Target, a bacterial beta-hydroxyacyl-ACP dehydratase, possibly one domain of a longer protein: MSAHLALQSGNADPVDVRRIDVKSLIPHREPFLLVDALGAYLPGESLDAVKAVSRAEPWFQGHFPDFPVMPGVLVTEALAQTCAMFMALEARRAASPPDPDDIYILLRTEVRNTRPVFPGTLLQLRVDVDERLGEFVHFKVLASQGGKSCVRGRLTVGKASKSKLEQ

Starting design, a 79-residue minibinder: MKKELKELFISLIENLFKKYGVSPKSAKKLIKIVKKILKILDEQRVELLILRFKHMAEKLPPNATEKDIRNFVFSVLQI

Structure prediction before any mutation:
Amino acid sequence: MSAHLALQSGNADPVDVRRIDVKSLIPHREPFLLVDALGAYLPGESLDAVKAVSRAEPWFQGHFPDFPVMPGVLVTEALAQTCAMFMALEARRAASPPDPDDIYILLRTEVRNTRPVFPGTLLQLRVDVDERLGEFVHFKVLASQGGKSCVRGRLTVGKASKSKLEQ
Amino acid sequence: MKKELKELFISLIENLFKKYGVSPKSAKKLIKIVKKILKILDEQRVELLILRFKHMAEKLPPNATEKDIRNFVFSVLQI
Repeated sequence: MSAHLALQSGNADPVDVRRIDVKSLIPHREPFLLVDALGAYLPGESLDAVKAVSRAEPWFQGHFPDFPVMPGVLVTEALAQTCAMFMALEARRAASPPDPDDIYILLRTEVRNTRPVFPGTLLQLRVDVDERLGEFVHFKVLASQGGKSCVRGRLTVGKASKSKLEQ
Repeated sequence: MKKELKELFISLIENLFKKYGVSPKSAKKLIKIVKKILKILDEQRVELLILRFKHMAEKLPPNATEKDIRNFVFSVLQI
């Protein structure tokens, strides 16, 4: 682990972000903050994260009483939050401060739910930059439990201007 | 039919503006922004925005200012 940090001064290697408070990266808060900790961060490329999935989370009361399953739309939201955290980490490494007029919007979700997500264990979250095309960033995303894919697909993020949206 | 989710989301935002006394001029501008963004989002994303709105709105203080409400709307809309 320490060797990766030392190599970073001359190379594009993984950066240890496990100590970063995820609340410093995005404005979401409990119960709708769906990422508990960060893992490996490869600048420009990818971010790993994890969510502890607990029966105590409010959606399990109704989804479903005898068969608790994390709703697929919330798994997709956890992946979107991981993308937002990746972008916040990228902004911290940029030479110039982020423009406060910029807003990043999730424009498209193209995902498949391949396995149910159960409470009582960790949900592994992985996002990779697939393409950067002008004001768009395309992410390949994967959520898994026990090494098995639960949700996979693509998220498209667009950059917009708050001041131009107001006109 | 499918625009029912978009209309529900707009209604939730309008009720928030009434609750916090957002000026009609500012409310009209913010609703215009929301409508522009909703036009380009798929319906699964709109459902998620409704859930996000409901959970995040509970955290708004009772003395939130108009600026706070504007910032809240953008926080709901962003990734």

Everything below, structures and outcomes alike, is computed; no assay has tested whether any of these designs binds.

The site on the target combines three surfaces. The first is an oily strand region, Ile103 to Thr109, with Val157 close by. Beside it runs a helix that offers Val73, Leu74, Ala80, Cys83 and Ala84, with one acid, Glu77. Around the edge lie the loop from Pro27 to Phe32 and the charged end of the chain, from Lys162 to Gln167.

The starting design meets this site with three of its helices and the loops next to them. On helix 2, Ile33 rests against the target's Leu165 and Glu166, Lys36 hydrogen-bonds to the backbone of Leu165 and Gln167, and Ile37 and Ile40 cover Ile105 and Leu107. In the following loop, Asp42 hydrogen-bonds to Thr109. On helix 3, Arg45 and Arg52 both form salt bridges with Glu77, while Leu48, Leu51 and His55 line the side facing Glu77, Phe32 and Pro31. On helix 4, Arg70 pairs with Glu166 and Phe74 touches Ile103 and Lys162. At the end of the chain, Gln78 touches Ile103, and Ile79 sits in an oily pocket formed by Ala80, Ala84, Tyr104, Leu106 and Val157.

## Design 1: p.Asp42Glu with p.Leu48Lys

This pair of substitutions, made in the starting design, gives a far poorer predicted binder, and the starting design remains the reference. In the reference, the binder's Asp42 hydrogen-bonds to the target's Thr109, and Leu48 lies against the target's Glu77. With Glu42 and Lys48 in place, the model no longer settles on a dependable way of docking, so there are no new contacts to interpret. On paper a lysine could pair with Glu77, but it also puts a charge where an oily side chain was, which may be the greater cost. The two changes are not separated, so neither can be blamed alone.

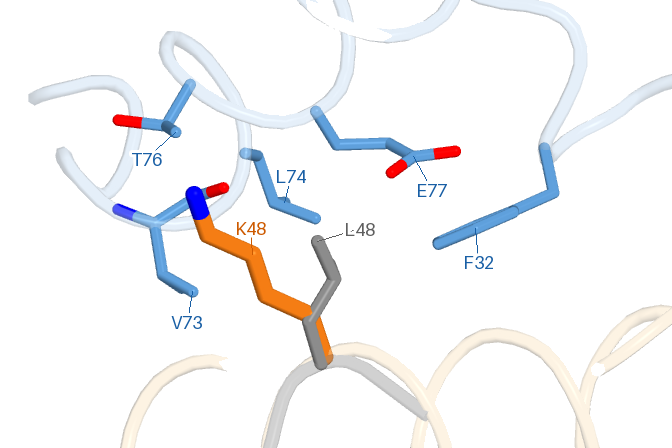
Close-up of p.Leu48Lys laid onto the earlier design's pose, with the old side chain in gray, the new one in orange and the target's Phe32, Val73, Leu74, Thr76 and Glu77 in blue. Throughout, dashed lines are the polar contacts of just the one model drawn; the text goes by what most predictions agree on, which may be fewer bonds.

## Design 2: p.Leu41Phe with p.His55Ile

Predicted binding is essentially unchanged by these two substitutions, and the reference stays as it is. Leu41, in the loop after helix 2, has only marginal contact with the target's Ile105 and Leu106; Phe41 makes a firmer one with Ile105. On helix 3, His55 touches the target's Pro31 and Phe32, and Ile55 keeps both while reaching Trp59. The extra oily contact brings no computed gain. Position 55 seems not to need histidine's polarity, presumably because its neighbors on the target are mostly oily.

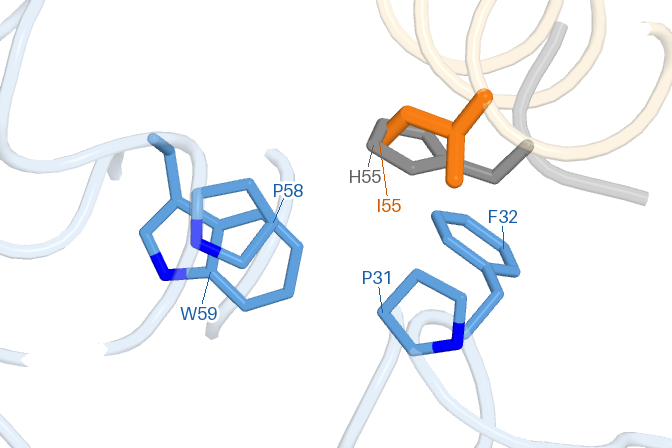
Close-up of p.His55Ile beside the target's Pro31, Phe32, Pro58 and Trp59.

## Design 3: p.Ile33Pro with p.Ile40Phe

Computed binding goes down sharply with this pair, and the reference is kept. Both residues sit on helix 2, where Ile33 covers the target's Leu165 and Glu166 and Ile40 covers Leu107. Neither Pro33 nor Phe40 appears in a trustworthy docked model. Proline is a well-known helix breaker, so a disturbed helix 2 is a likely reason, though Phe40 may contribute.

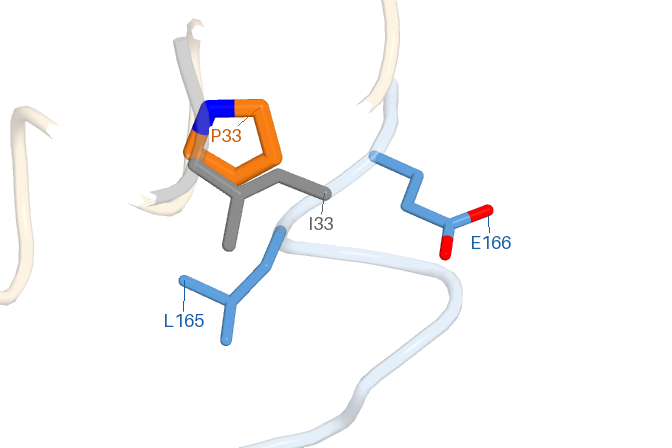
Close-up of p.Ile33Pro beside the target's Leu165 and Glu166.

## Design 4: p.Ile33Lys

Made alone in the same reference, this substitution ranks far lower in the predictions and is not carried forward. Ile33 gives the target's Leu165 an oily partner and also lies along Glu166. Lysine could in principle attract that acid, yet the model finds no reliable pose. The likely reason is that a charged side chain is a poor replacement for an oily one beside Leu165. Because nothing else changes, the loss belongs to this position.

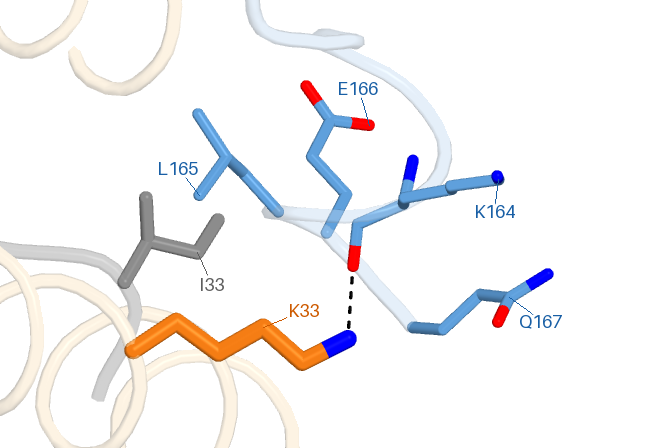
Close-up of p.Ile33Lys beside the target's Lys164, Leu165, Glu166 and Gln167.

## Design 5: p.Ile33Met with p.His55Val

Predicted binding is improved, and this design becomes the reference. Met33 keeps the contacts of Ile33 with the target's Leu165 and Glu166. Val55 still touches Pro31 but gives up Phe32. Around them, the binder's Lys29, Arg70 and Phe74 all now lie against Glu166. Methionine is oily and flexible, which probably suits a spot shared by a leucine and the length of a glutamate side chain. The gain belongs to the pair, since neither substitution is tested alone.

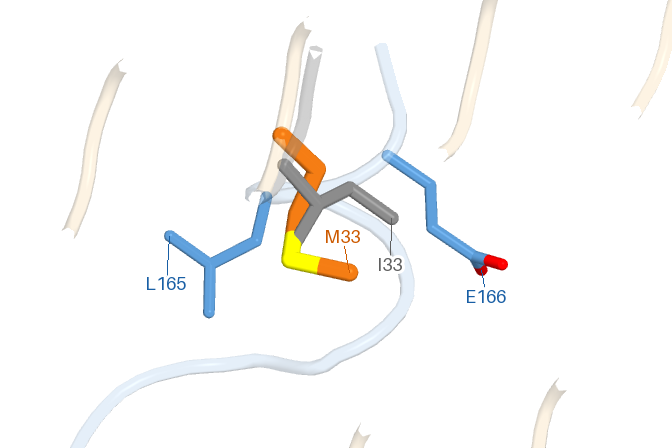
Close-up of p.Ile33Met beside the target's Leu165 and Glu166.

## Design 6: p.Ile40Met with p.Val55Leu

These substitutions leave the computed ranking about where it was, so the reference does not move. Met40 covers the target's Leu107 just as Ile40 does. Leu55 exchanges Pro31 for Phe32. Elsewhere there are gains, such as Leu51 against Leu74, and losses, including the hydrogen bond from Asp42 to Thr109 and the contact of Gln44 with Val73. One oily side chain replaces another at both positions, which fits the small effect.

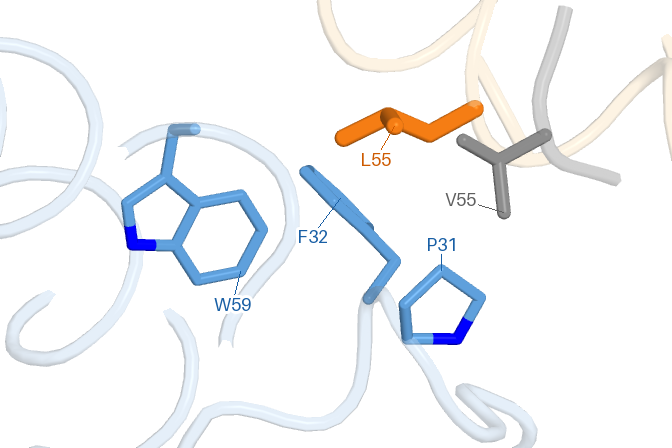
Close-up of p.Val55Leu beside the target's Pro31, Phe32 and Trp59.

## Design 7: p.Asp42Trp

This single substitution is a better predicted binder and becomes the new reference. Asp42 offers the target one hydrogen bond, to Thr109. Trp42 gives that up and lies across Leu106, Leu107, Arg108 and Thr109. Lys32 also gains a hydrogen bond to the backbone of Gln167, and Ser75 reaches Pro27, while Lys29 lets go of Glu166. The likely reason for the gain is size: a broad aromatic side chain covers much more of this largely oily strand than a short acid can.

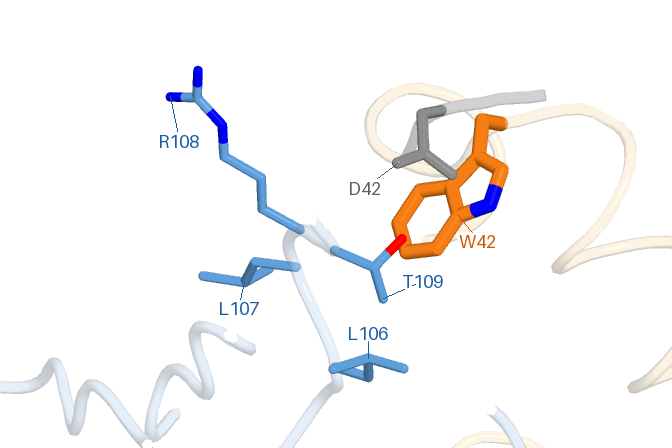
Close-up of p.Asp42Trp beside the target's Leu106, Leu107, Arg108 and Thr109.

## Design 8: p.Arg70Thr

Predicted binding is reduced by a large margin, and the reference stands. Arg70, on helix 4, forms a salt bridge with the target's Glu166 and lies against it. Threonine is short and uncharged, so it cannot replace that pairing, and no dependable pose results. As the only change, it suggests that the positive charge here matters a good deal to the modelled interface.

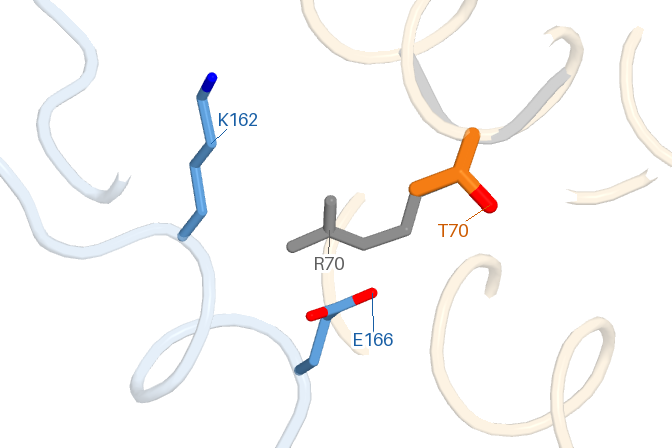
Close-up of p.Arg70Thr laid onto the earlier design's pose, beside the target's Lys162 and Glu166.

## Design 9: p.Arg52Lys with p.Phe74Trp

The pair ranks higher in the predictions and is carried forward as the reference. Lys52 keeps the hydrogen bond to the target's His28 and adds a contact with Phe32, but loses Arg52's salt bridge with Glu77, which Arg45 still holds. Trp74 keeps Phe74's contacts with Ile103, Lys162 and Glu166, then adds Leu165 and a hydrogen bond to Glu166. Lys32 loses its contacts with Gln167. Tryptophan is larger than phenylalanine and can also hydrogen-bond, which may explain the gain, but the share due to Lys52 is unknown.

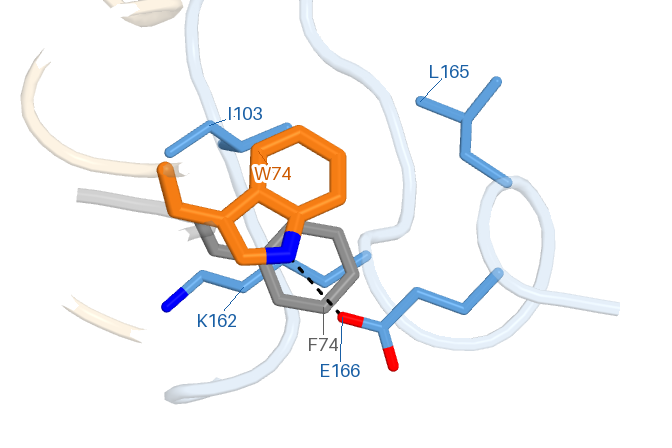
Close-up of p.Phe74Trp beside the target's Ile103, Lys162, Leu165 and Glu166.

## Design 10: p.Met33Val with p.Ile79Val

Computed binding is much the same with these two substitutions, and the reference is retained. Val33 still meets the target's Leu165 and Glu166. Val79 keeps the oily pocket and the backbone pairing with Tyr104, and adds Ala84, but the backbone hydrogen bond from position 79 to His28 disappears. So does the hydrogen bond from Trp74 to Glu166. Both new side chains are oily like the old ones, which probably keeps the overall effect small.

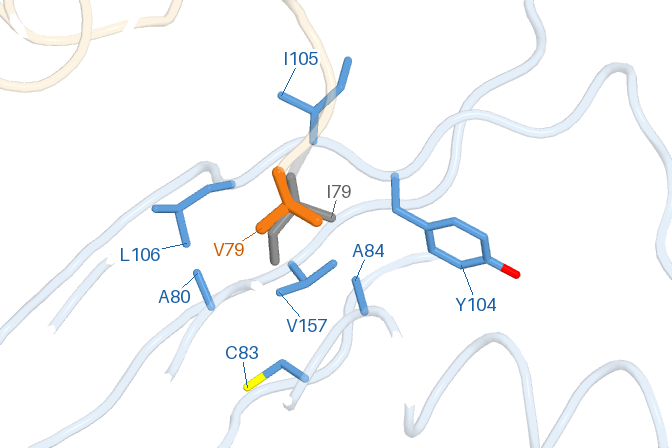
Close-up of p.Ile79Val beside the target's Ala80, Cys83, Ala84, Tyr104, Ile105, Leu106 and Val157.

## Design 11: p.Leu48Gln with p.Gln78Leu

This is a far poorer predicted binder than the reference, which is kept. Leu48 touches the target's Phe32 and Glu77; Gln48 leaves both and instead contacts and hydrogen-bonds to Thr109. Leu78 stays against Ile103, as Gln78 does. The whole binder shifts on the target, and Trp42 loses Leu106. Putting a polar side chain in place of an oily one at position 48 may be part of the cause, but the pair does not show which change matters more.

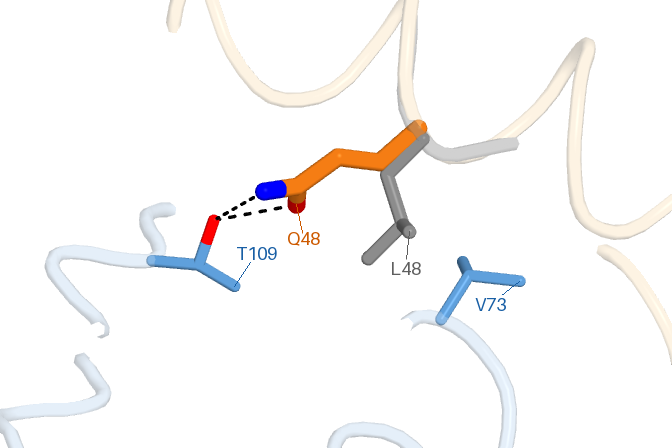
Close-up of p.Leu48Gln, with the old binder laid onto the new pose, beside the target's Val73 and Thr109.

## Design 12: p.Leu51Gln

Alone, this substitution sends computed binding down by a large amount, and the reference is unchanged. Leu51 has no steady contact with the target in the reference, whereas Gln51 touches Val73. The visible cost is elsewhere: Trp42 loses Leu106, Leu107 and Thr109. Glutamine is polar where leucine is oily, which may be what this position does not accept. The contacts do not show how a change here reaches Trp42.

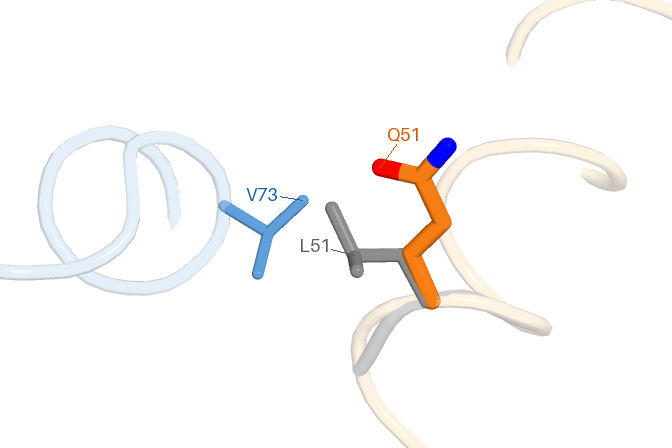
Close-up of p.Leu51Gln, with the old binder laid onto the new pose, beside the target's Val73.

## Design 13: p.Gln78Ile with p.Ile79Val

Predicted binding is much reduced, and the reference remains. Taken locally, the change looks favorable: Ile78 keeps Ile103, adds the target's Pro27 and His28, and takes over the backbone hydrogen bond to His28 that position 79 made. Val79 holds most of its pocket and its pairing with Tyr104 but loses Val157. Trp42, however, again comes away from Leu106, Leu107 and Thr109. Valine at 79 is tolerated in Design 10, so suspicion falls on Ile78, without proof. New contacts at the chain end evidently do not guarantee a better prediction.

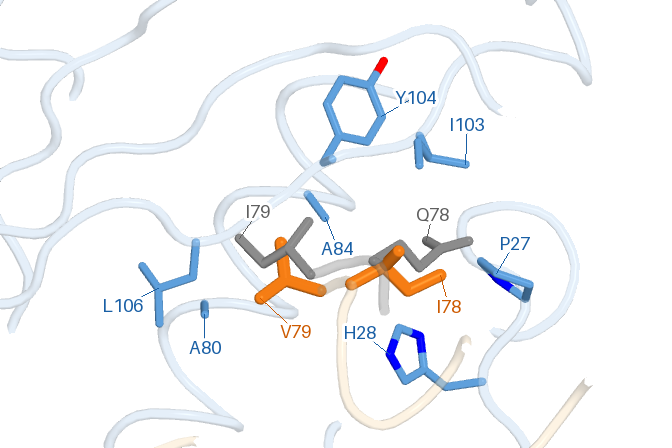
Close-up of p.Gln78Ile and p.Ile79Val beside the target's Pro27, His28, Ala80, Ala84, Ile103, Tyr104 and Leu106.

## Design 14: p.Trp42Asp with p.Leu48His

The pair ranks far lower by prediction, and the reference holds. Asp42 forms a salt bridge with the target's Arg108 but gives up Trp42's broad cover of Leu106, Leu107 and Thr109. His48 leaves Phe32 and Glu77 for Val73. Val55 also loses Pro31, and Lys52 exchanges its hydrogen bond to His28 for a salt bridge with Glu77. One new charge pair probably does not repay the lost oily contact, though His48 may share the blame.

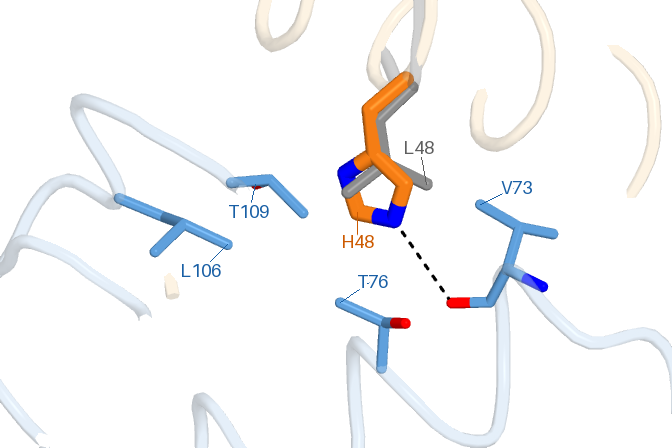
Close-up of p.Leu48His, with the old binder laid onto the new pose, beside the target's Val73, Thr76, Leu106 and Thr109.

## Design 15: p.Gln44Glu with p.Gln78Ile

Here too the result is a much poorer predicted binder, and the reference is not replaced. Gln44 lies against the target's Val73; Glu44 leaves it and has only a slight contact with Thr109. Ile78 stays on Ile103. Lys52 gains a salt bridge with Glu77, but Trp42 loses Leu106, Leu107 and Thr109. A charged side chain is a poor match for Val73, which may contribute, although the effect of Ile78 cannot be separated from it.

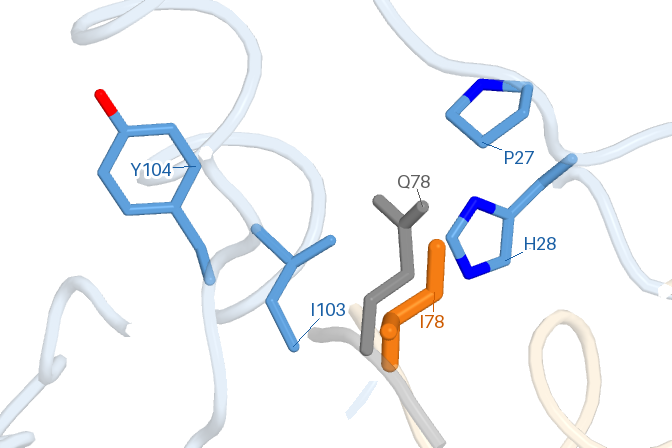
Close-up of p.Gln78Ile beside the target's Pro27, His28, Ile103 and Tyr104.

## The best design

The reference from Design 9 is the best overall, and it is a far better predicted binder than the starting design. It carries p.Ile33Met, p.Asp42Trp, p.Arg52Lys, p.His55Val and p.Phe74Trp, and its modelled interface is confident.

Best design: MKKELKELFISLIENLFKKYGVSPKSAKKLIKMVKKILKILWEQRVELLILKFKVMAEKLPPNATEKDIRNFVWSVLQI

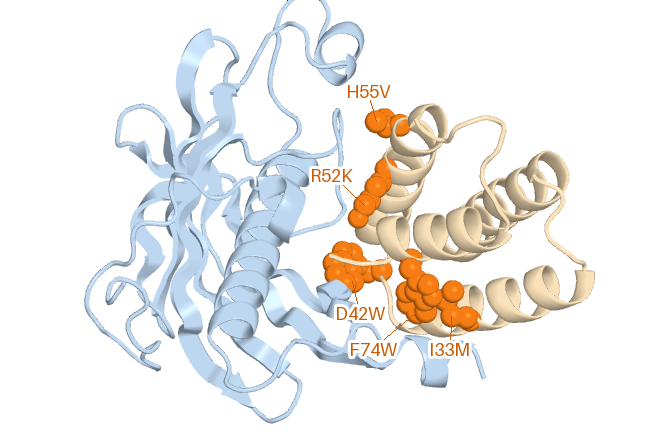
The whole final complex, with the target in pale blue, the binder in pale orange and the side chains that differ from the starting design as orange spheres.

## What this target wants

The predictions favor a broad aromatic side chain at binder position 42, lying over the target's Leu106 to Thr109. Tryptophan there improves the computed result on its own. Several of the poorer designs lose part of that cover, so it is worth checking whenever another residue changes.

Against the target's Leu165 and Glu166, position 33 wants an oily side chain. Isoleucine, methionine and valine all serve, lysine alone is very costly, and proline fails in a pair. Arg70 should stay, since its charge answers Glu166 and threonine cannot. Tryptophan at 74 looks favorable beside Ile103 and Leu165, though it is only tested together with Lys52.

On helix 3, Leu51 should remain oily, because glutamine alone is harmful. Leu48 is best left in place: lysine, glutamine and histidine all appear in much poorer designs, but always with a partner. Near Pro31 and Phe32, position 55 accepts valine, isoleucine or leucine.

At the chain end, Gln78 is safest unchanged, since every design with leucine or isoleucine there falls sharply, again never in isolation. An oily residue at 79 fills the pocket around Tyr104 and Leu106, and valine can stand in for isoleucine. Gln44 is also better kept than exchanged for glutamate, on paired evidence only. Lys36 and Arg45 are never varied, but their contacts with the target's chain end and Glu77 are good reasons to keep them.

Above all, the predictions advise against trading oily cover for a single new polar contact, and against judging a substitution only by the contacts it gains nearby.